# Side Chains at a Helical Face: Notes on a Nanobody Interface

The surface covered by this binder was mostly one face of a helix, where small alanines sat among acidic and aromatic side chains. A neighboring strand and loops added greasy, charged and aromatic patches. The target was a DUF3067 family protein from Trebouxiophyceae, a group of green algae, and the binder was a nanobody. Every structure, and every effect on binding, was computed rather than measured.

Target sequence: MEKARLRLSRTFETPSISGQELRDLIVEKWGRSYDTRLHKRGQRMYLQIMWKFLEQRSFHLNENEYQAQLDAVAEYLTLWRVGPTVRAAIRSAPPRGPGYTGGGGARAVSIPLDVQVDGARSGEWDSF

Starting binder sequence: EVQLVESGGGLVQAGGSLRLSCVASGIISFMVGMAWYRQPPGNERDWVATILAVTTSYADSVKGRFTVSRDNAKNTLYLQMNSLEPEDTATYYCWDINNRIWGQGTLVTVSS

Predicted structure:
């Protein structure tokens, strides 16, 4: 009986993740609209939650530009079918978010993604 | 590092067309999506168009007249501008969304 009401939401259990959901996860976990990027290091892709955030006066993007950034990132996360990985990683992350380390350094939260980006057909946009 | 170079701007009559190019060069970790912005003389920078992995989107003021596209083999982003109006006069910039890099801009002047 309780499963009947969840039937209409079953399509939202796909590996997809929207830019709005990504923002909501970050804000729910760490309280700020932290900046994000996709970062390739060697053969591995990472989703990085950066230490600068939208609510910061010096942040270089306005609200619409920030949302466009999240939507861009989320489209790749969806193509790679790593929405569940990102959800789990954010929810299980330490409560201490990205930030400055003192002495001029800074630390992102880095989520490794299990994707192939070199030599494989991982998506239409693995290069510009 | 990473550089974006716009080209293709110039003087054009109202109703005319131009095709802007934005060439990406250097080593970057990953290109996610690209956008076009424009800055009219004496005004703030306005969003024009975005191209993502699968989605393209446009400001209302340019829908139906402008088309964004890319050529992955050339690392080049294009903006095809048709039915140009004097209000389209601006310096046009490309923006790499993930790497946070602006190009230097290319000036478009539309005369009536």

Residues are numbered sequentially along each chain, not by an antibody scheme. In the starting model, the binder's CDR1 residues F30 and V32 met the target's L38 and Y76. CDR2 residues 52 to 55 lay along the target's A72 and E75. In CDR3, I97 touched the target's Q69 and A72, N98 bonded to the backbone of L38, and R100 paired with D35.

## V32→M

Carrying V32→M, the binder was predicted to attach to the target more firmly. V32, in CDR1, had touched the target's L38, A72 and Y76, with a backbone hydrogen bond to Y76. M32 kept all of this and added V73. The longer nonpolar side chain probably covered more of the greasy surface. M32 was carried forward.

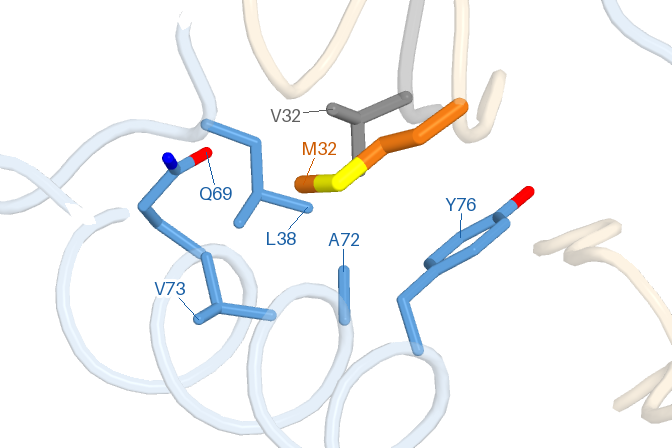
The V32→M replacement in close-up, with the old side chain gray, the new one orange and the target's L38, Q69, A72, V73 and Y76 blue. These views use one predicted model apiece and draw its polar contacts as dashes; the text follows the consensus of the predictions, so the two can differ.

## R100→L

R100→L in the binder was expected to lower affinity for the target. R100, in CDR3, had formed a salt bridge with the target's D35, hydrogen bonds to H60 and the backbone of T36, and contacts with L61 and Q69. L100 touched only H60. Leucine has no charge to offer an aspartate, which likely explains the loss. The best design so far kept R100.

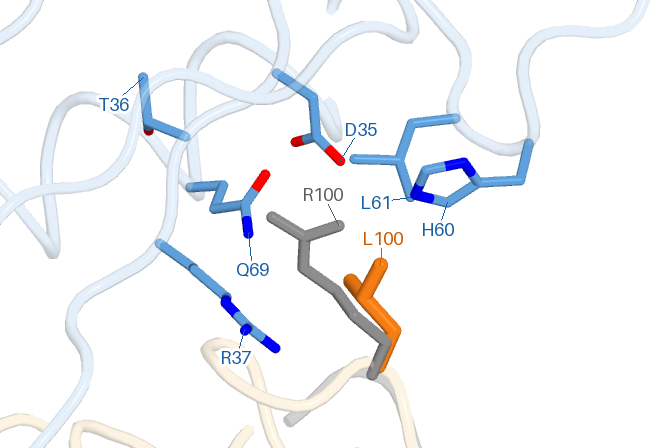
The R100→L replacement beside the target's D35, T36, R37, H60, L61 and Q69.

## G26→V/I27→M

Judged against the best design so far, the G26→V/I27→M mutant's predicted hold on the target was looser. Both residues sat at the start of CDR1, and neither had made a steady contact with the target. The mutant's modelled placement was too uncertain to read, so the contacts don't explain the result. Both replacements were dropped.

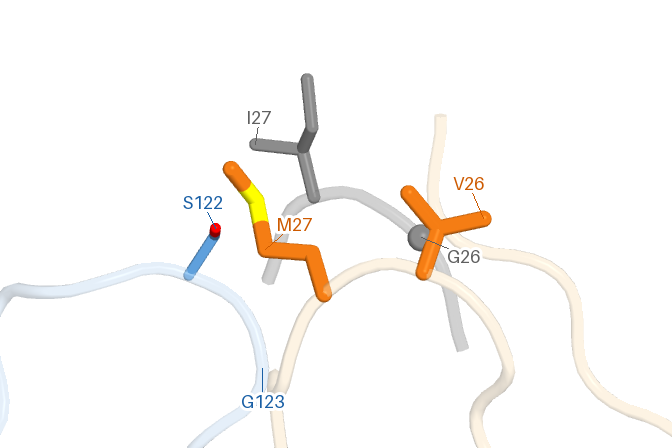
The G26→V and I27→M replacements laid onto the earlier design's pose, near the target's S122 and G123.

## L52→W/V54→T

The L52→W/V54→T mutant was predicted to bind the target far worse. In CDR2, L52 had rested against the target's A72 and E75, while V54 touched L79 and gave E75 a backbone hydrogen bond. No reliable arrangement emerged for the mutant. The bulk of tryptophan may have been hard to fit beside the helix, but the pair can't be separated. L52 and V54 stayed.

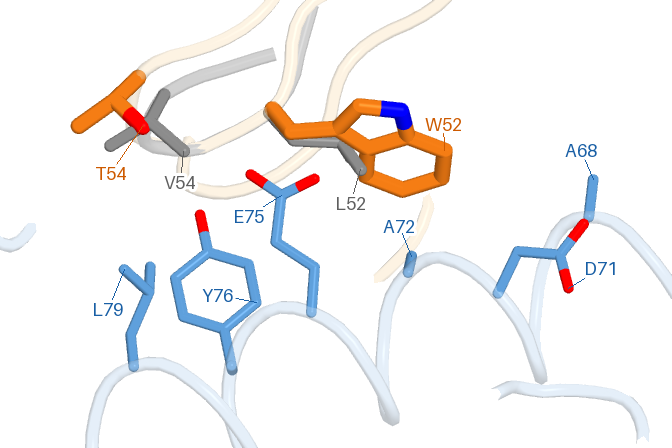
The L52→W and V54→T replacements laid onto the earlier design's pose, with the target's A68, D71, A72, E75, Y76 and L79.

## M31→L/L52→I

Carrying M31→L/L52→I, the binder was predicted to attach to the target much less firmly. M31, in CDR1, had lain against the target's W125, and L52 against A72 and E75. All four side chains involved are nonpolar, so loss of greasy character is no explanation. The model gave no dependable contacts for the mutant, and the cause remained open. The best design so far was unchanged.

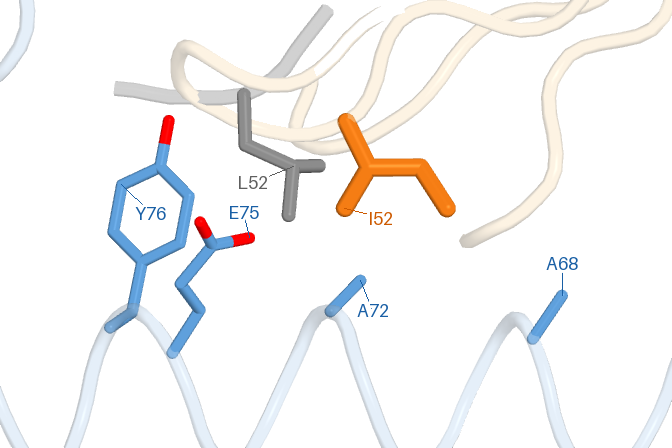
The L52→I replacement near the target's A68, A72, E75 and Y76.

## I28→F/N98→Q

I28→F/N98→Q in the binder was expected to raise affinity for the target by a large margin. I28, in CDR1, had only grazed G123 and E124, and F28 made no steady contact. In CDR3, N98 had touched L38 and bonded to its backbone. Q98 kept that bond, touched R37 and Q69, and formed both side-chain and backbone hydrogen bonds to Q69.

The binder also shifted: F30 lost L38, M45 and W80, while L52 gained D71, T55 gained contact with E75, and I97 gained A68. Glutamine's longer polar side chain probably helped at Q69, though the two replacements were not tested apart. F28 and Q98 joined M32 in the best design so far.

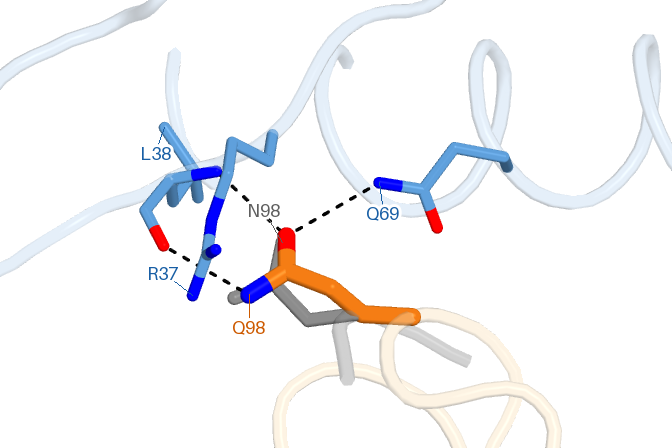
The N98→Q replacement beside the target's R37, L38 and Q69.

## L52→G/T55→A

Judged against the best design so far, the L52→G/T55→A mutant's predicted hold on the target was far looser. Both residues were in CDR2. L52 had touched the target's D71, A72 and E75, and T55 had bonded to E75 through both backbone and side chain. The mutant's pose could not be trusted. Both replacements removed side-chain atoms, and alanine lacks threonine's hydroxyl, so lost contact with the helix is a plausible cause. L52 and T55 were retained.

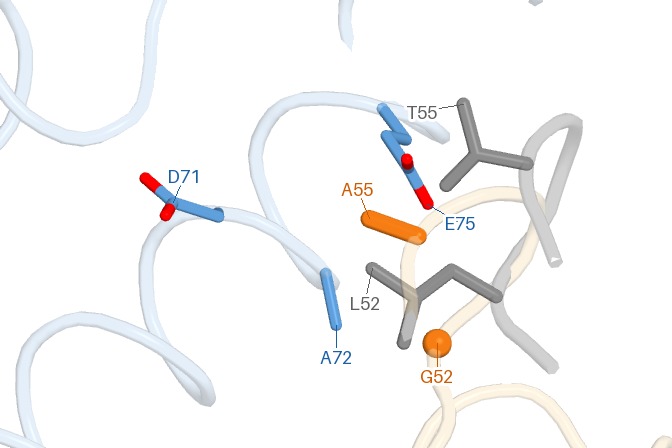
The L52→G and T55→A replacements beside the target's D71, A72 and E75.

## A53→S

The A53→S mutant was predicted to bind the target far worse. A53, in CDR2, had touched the target's E75 and Y76 and formed a backbone hydrogen bond to E75. Serine adds only a hydroxyl, yet the model no longer settled on a clear interface. There may have been little room for even that small addition. A53 stayed.

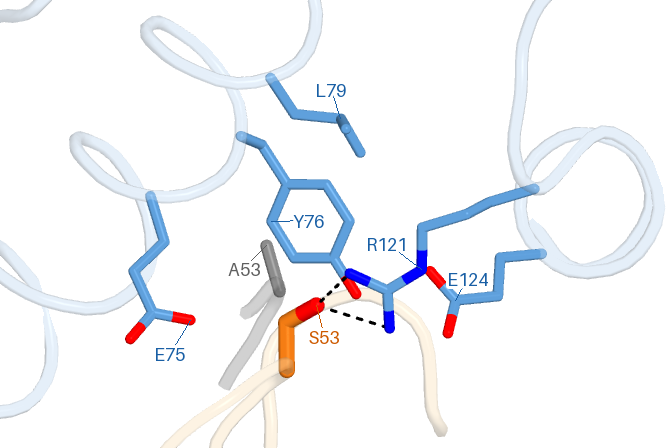
The A53→S replacement near the target's E75, Y76, L79, R121 and E124.

## A53→I/I97→P

Carrying A53→I/I97→P, the binder was predicted to attach to the target much less firmly. A53 had the contacts just described, and I97, in CDR3, had touched the target's A68 and Q69. No confident contacts replaced them. Isoleucine's bulk at 53 may have been a problem, but proline at 97 could have contributed as much. Neither replacement was kept.

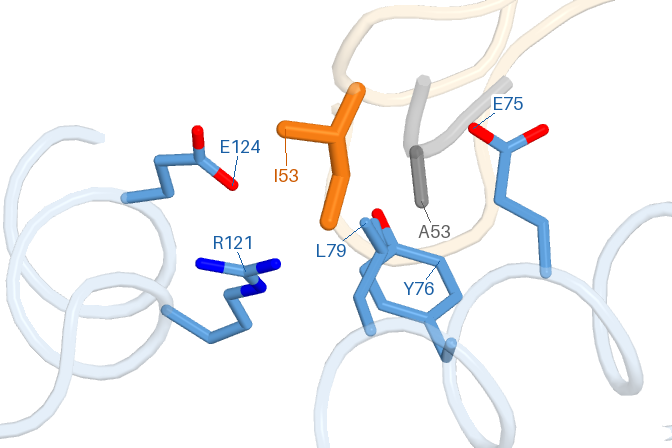
The A53→I replacement near the target's E75, Y76, L79, R121 and E124.

## G33→Q/L52→F

G33→Q/L52→F in the binder was expected to lower affinity for the target sharply. G33, in CDR1, had only brushed the target's A72, while L52 touched D71, A72 and E75. The mutant's placement was unclear. Both new side chains were larger, so crowding against the helix is possible, without showing which one mattered. The best design so far kept G33 and L52.

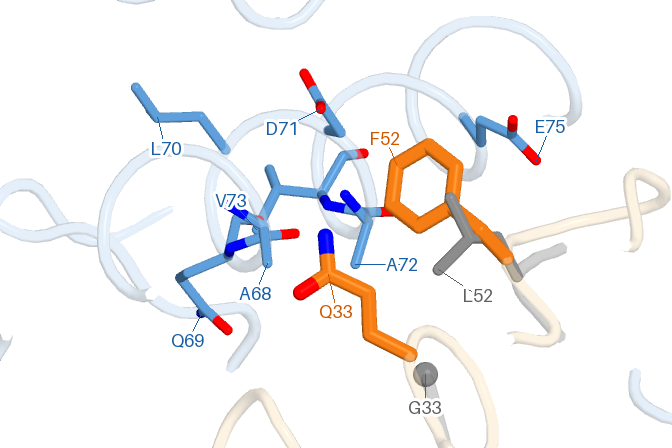
The G33→Q and L52→F replacements laid onto the earlier design's pose, with the target's A68, Q69, L70, D71, A72, V73 and E75.

## M32→V

Judged against the best design so far, the M32→V mutant's predicted hold on the target was firmer. This replacement restored the starting residue, now alongside F28 and Q98. V32 kept M32's contacts with the target's L38, A72 and V73 but lost Y76. The binder shifted, F30 regained M45 and W80, and Q98 added a backbone hydrogen bond to R37. The gains elsewhere may have outweighed the smaller side chain's loss. V32 was carried forward.

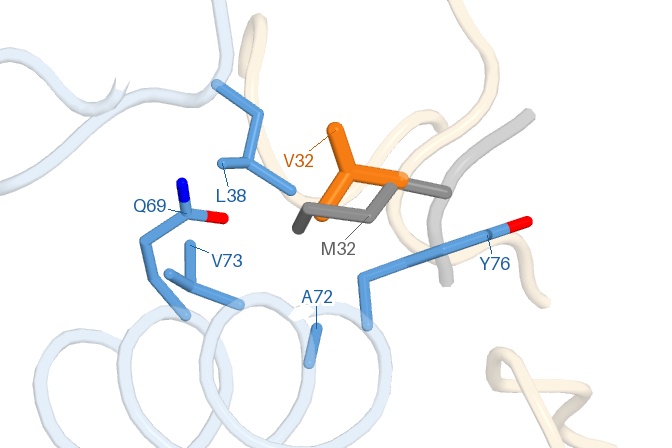
The M32→V replacement among the target's L38, Q69, A72, V73 and Y76.

## F28→I/L52→T

The F28→I/L52→T mutant was predicted to bind the target better. F28 had only grazed K40, and I28, the starting residue, made no steady contact. L52 had touched the target's A72 and E75; T52 still touched A72 and now hydrogen-bonded to E75.

After another shift, M31 gained W125, V32 regained Y76 and V54 touched E75. V32 lost V73, A53 lost its packing against E75, and T55 lost its backbone bond there. Threonine's hydroxyl suited the acidic E75, a likely but unisolated reason for the gain. I28 and T52 entered the best design so far.

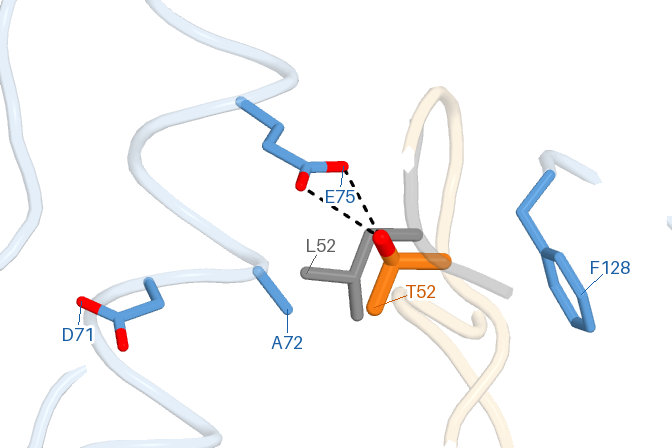
The L52→T replacement beside the target's D71, A72, E75 and F128.

## T52→P/Q98→E

Carrying T52→P/Q98→E, the binder was predicted to attach to the target much less firmly. T52 had bonded to the target's E75, and Q98 had bonded to Q69 and the backbone of L38 while touching R37. The mutant had no dependable pose. Proline lacks threonine's hydroxyl, which may have cost the link to E75, but glutamate's effect at 98 could not be separated. T52 and Q98 stayed.

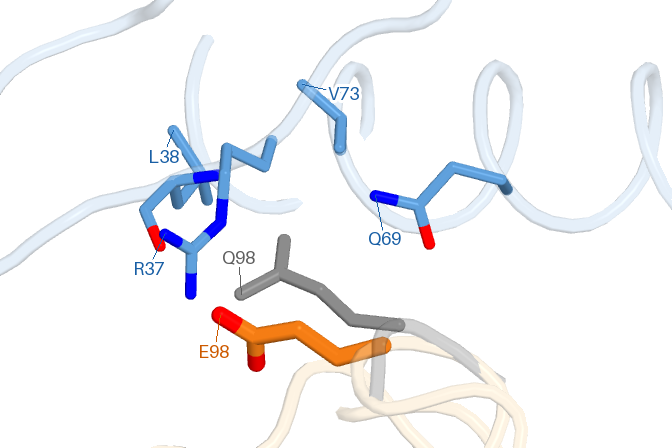
The Q98→E replacement laid onto the earlier design's pose, with the target's R37, L38, Q69 and V73.

## G33→S/T52→W

G33→S/T52→W in the binder was expected to lower affinity for the target by a large margin. G33 had barely met the target's F128, while T52 touched A72 and bonded to E75. S33 bonded to Q69, and W52 lay against A68 and Q69.

The binder moved: S29 gained bonds to H39 and the backbone of K40, but M31 lost W125, and A53 and V54 lost their backbone bonds to E75. Bulky tryptophan may have disturbed CDR2's fit, though S33 changed too. The best design so far was unchanged.

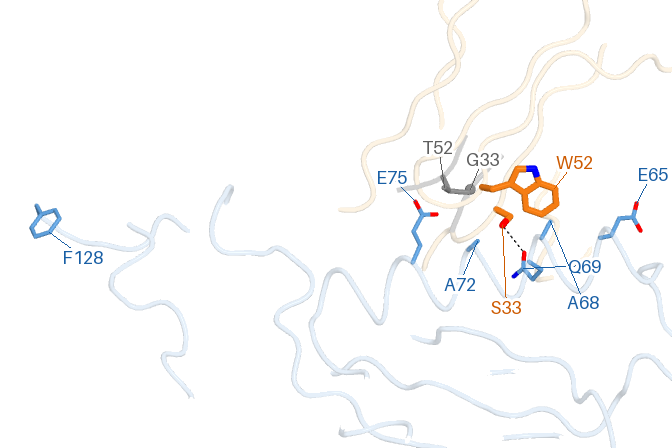
The G33→S and T52→W replacements near the target's E65, A68, Q69, A72, E75 and F128.

## T52→S/Q98→N

Judged against the best design so far, the T52→S/Q98→N mutant's predicted hold on the target was far looser. S52 kept T52's contact with the target's A72 and its hydrogen bond to E75. N98 still touched R37 and bonded to the backbone of L38, but lost its packing on L38 and Q69 and its bond to Q69. Asparagine's shorter side chain is the likelier culprit, though the pair was not split. Neither replacement was kept.

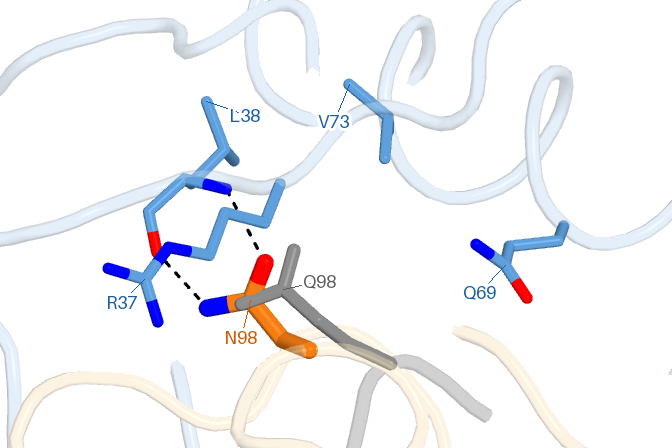
The Q98→N replacement beside the target's R37, L38, Q69 and V73.

## T52→I

The T52→I mutant was predicted to bind the target far worse. T52 had touched the target's A72 and hydrogen-bonded to E75. Isoleucine is also branched but has no hydroxyl, so it could not have kept that bond, a likely reason for the loss. The mutant's own contacts were too uncertain to read. T52 stayed.

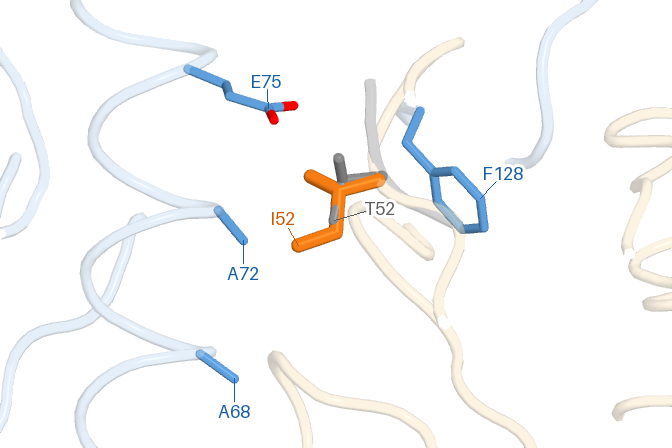
The T52→I replacement laid onto the earlier design's pose, with the target's A68, A72, E75 and F128.

## V32→S

Carrying V32→S, the binder was predicted to attach to the target much less firmly. V32 had touched the target's L38, A72 and Y76. Serine is smaller and polar, probably a poor match for this largely nonpolar patch. No reliable pose showed what replaced those contacts. V32 was retained.

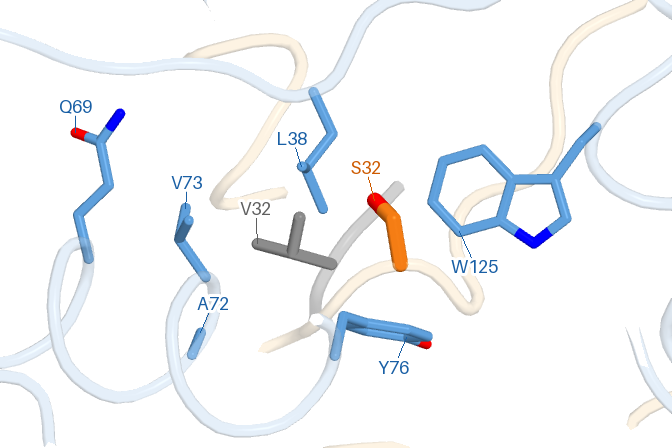
The V32→S replacement near the target's L38, Q69, A72, V73, Y76 and W125.

## The final design

The best design overall was the F28→I/L52→T mutant. Because positions 28 and 32 had returned to their starting residues, it differed from the start only by L52→T and N98→Q. Its predicted binding was far better than the start's.

Final binder sequence: EVQLVESGGGLVQAGGSLRLSCVASGIISFMVGMAWYRQPPGNERDWVATITAVTTSYADSVKGRFTVSRDNAKNTLYLQMNSLEPEDTATYYCWDIQNRIWGQGTLVTVSS

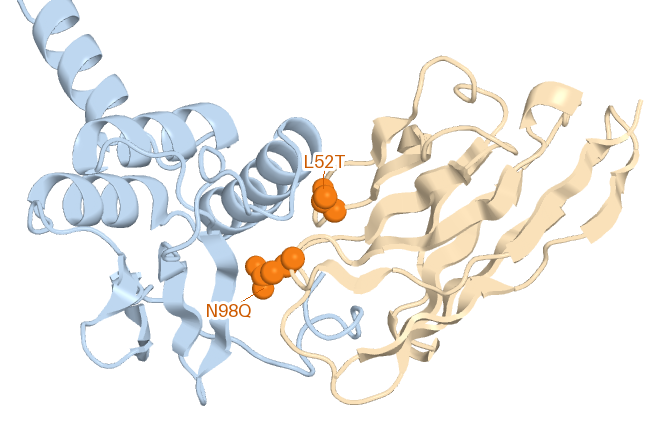
The whole final complex, with the target pale blue, the binder pale orange and the side chains that differ from the start shown as orange spheres.

## What this target wants from a binder

The predictions favored a nonpolar side chain at binder position 32, facing the target's L38 and A72. Valine and methionine each served, depending on the rest of the design, while serine did not. At 53, alanine was favored: serine alone was costly, and isoleucine failed in a pair.

At 52, the best choice was threonine, which touched A72 and bonded to E75. Isoleucine alone was much worse there. Tryptophan, phenylalanine, glycine and proline appeared only in losing pairs, so their separate costs are unknown. Serine kept threonine's contacts, and its loss came alongside a change at 98.

At 98, the predictions favored a long, neutral, polar side chain: glutamine reached Q69 as well as the backbone of L38. Asparagine and glutamate are best avoided, with some doubt because every test at 98 was paired. At 100, arginine suited D35 and H60, and leucine was a poor substitute.

F30 and M31 supplied greasy contacts to the target's aromatic residues, and V54 and T55 helped hold E75. These are sensible positions to preserve, although F30 was never replaced and the others were changed only in pairs.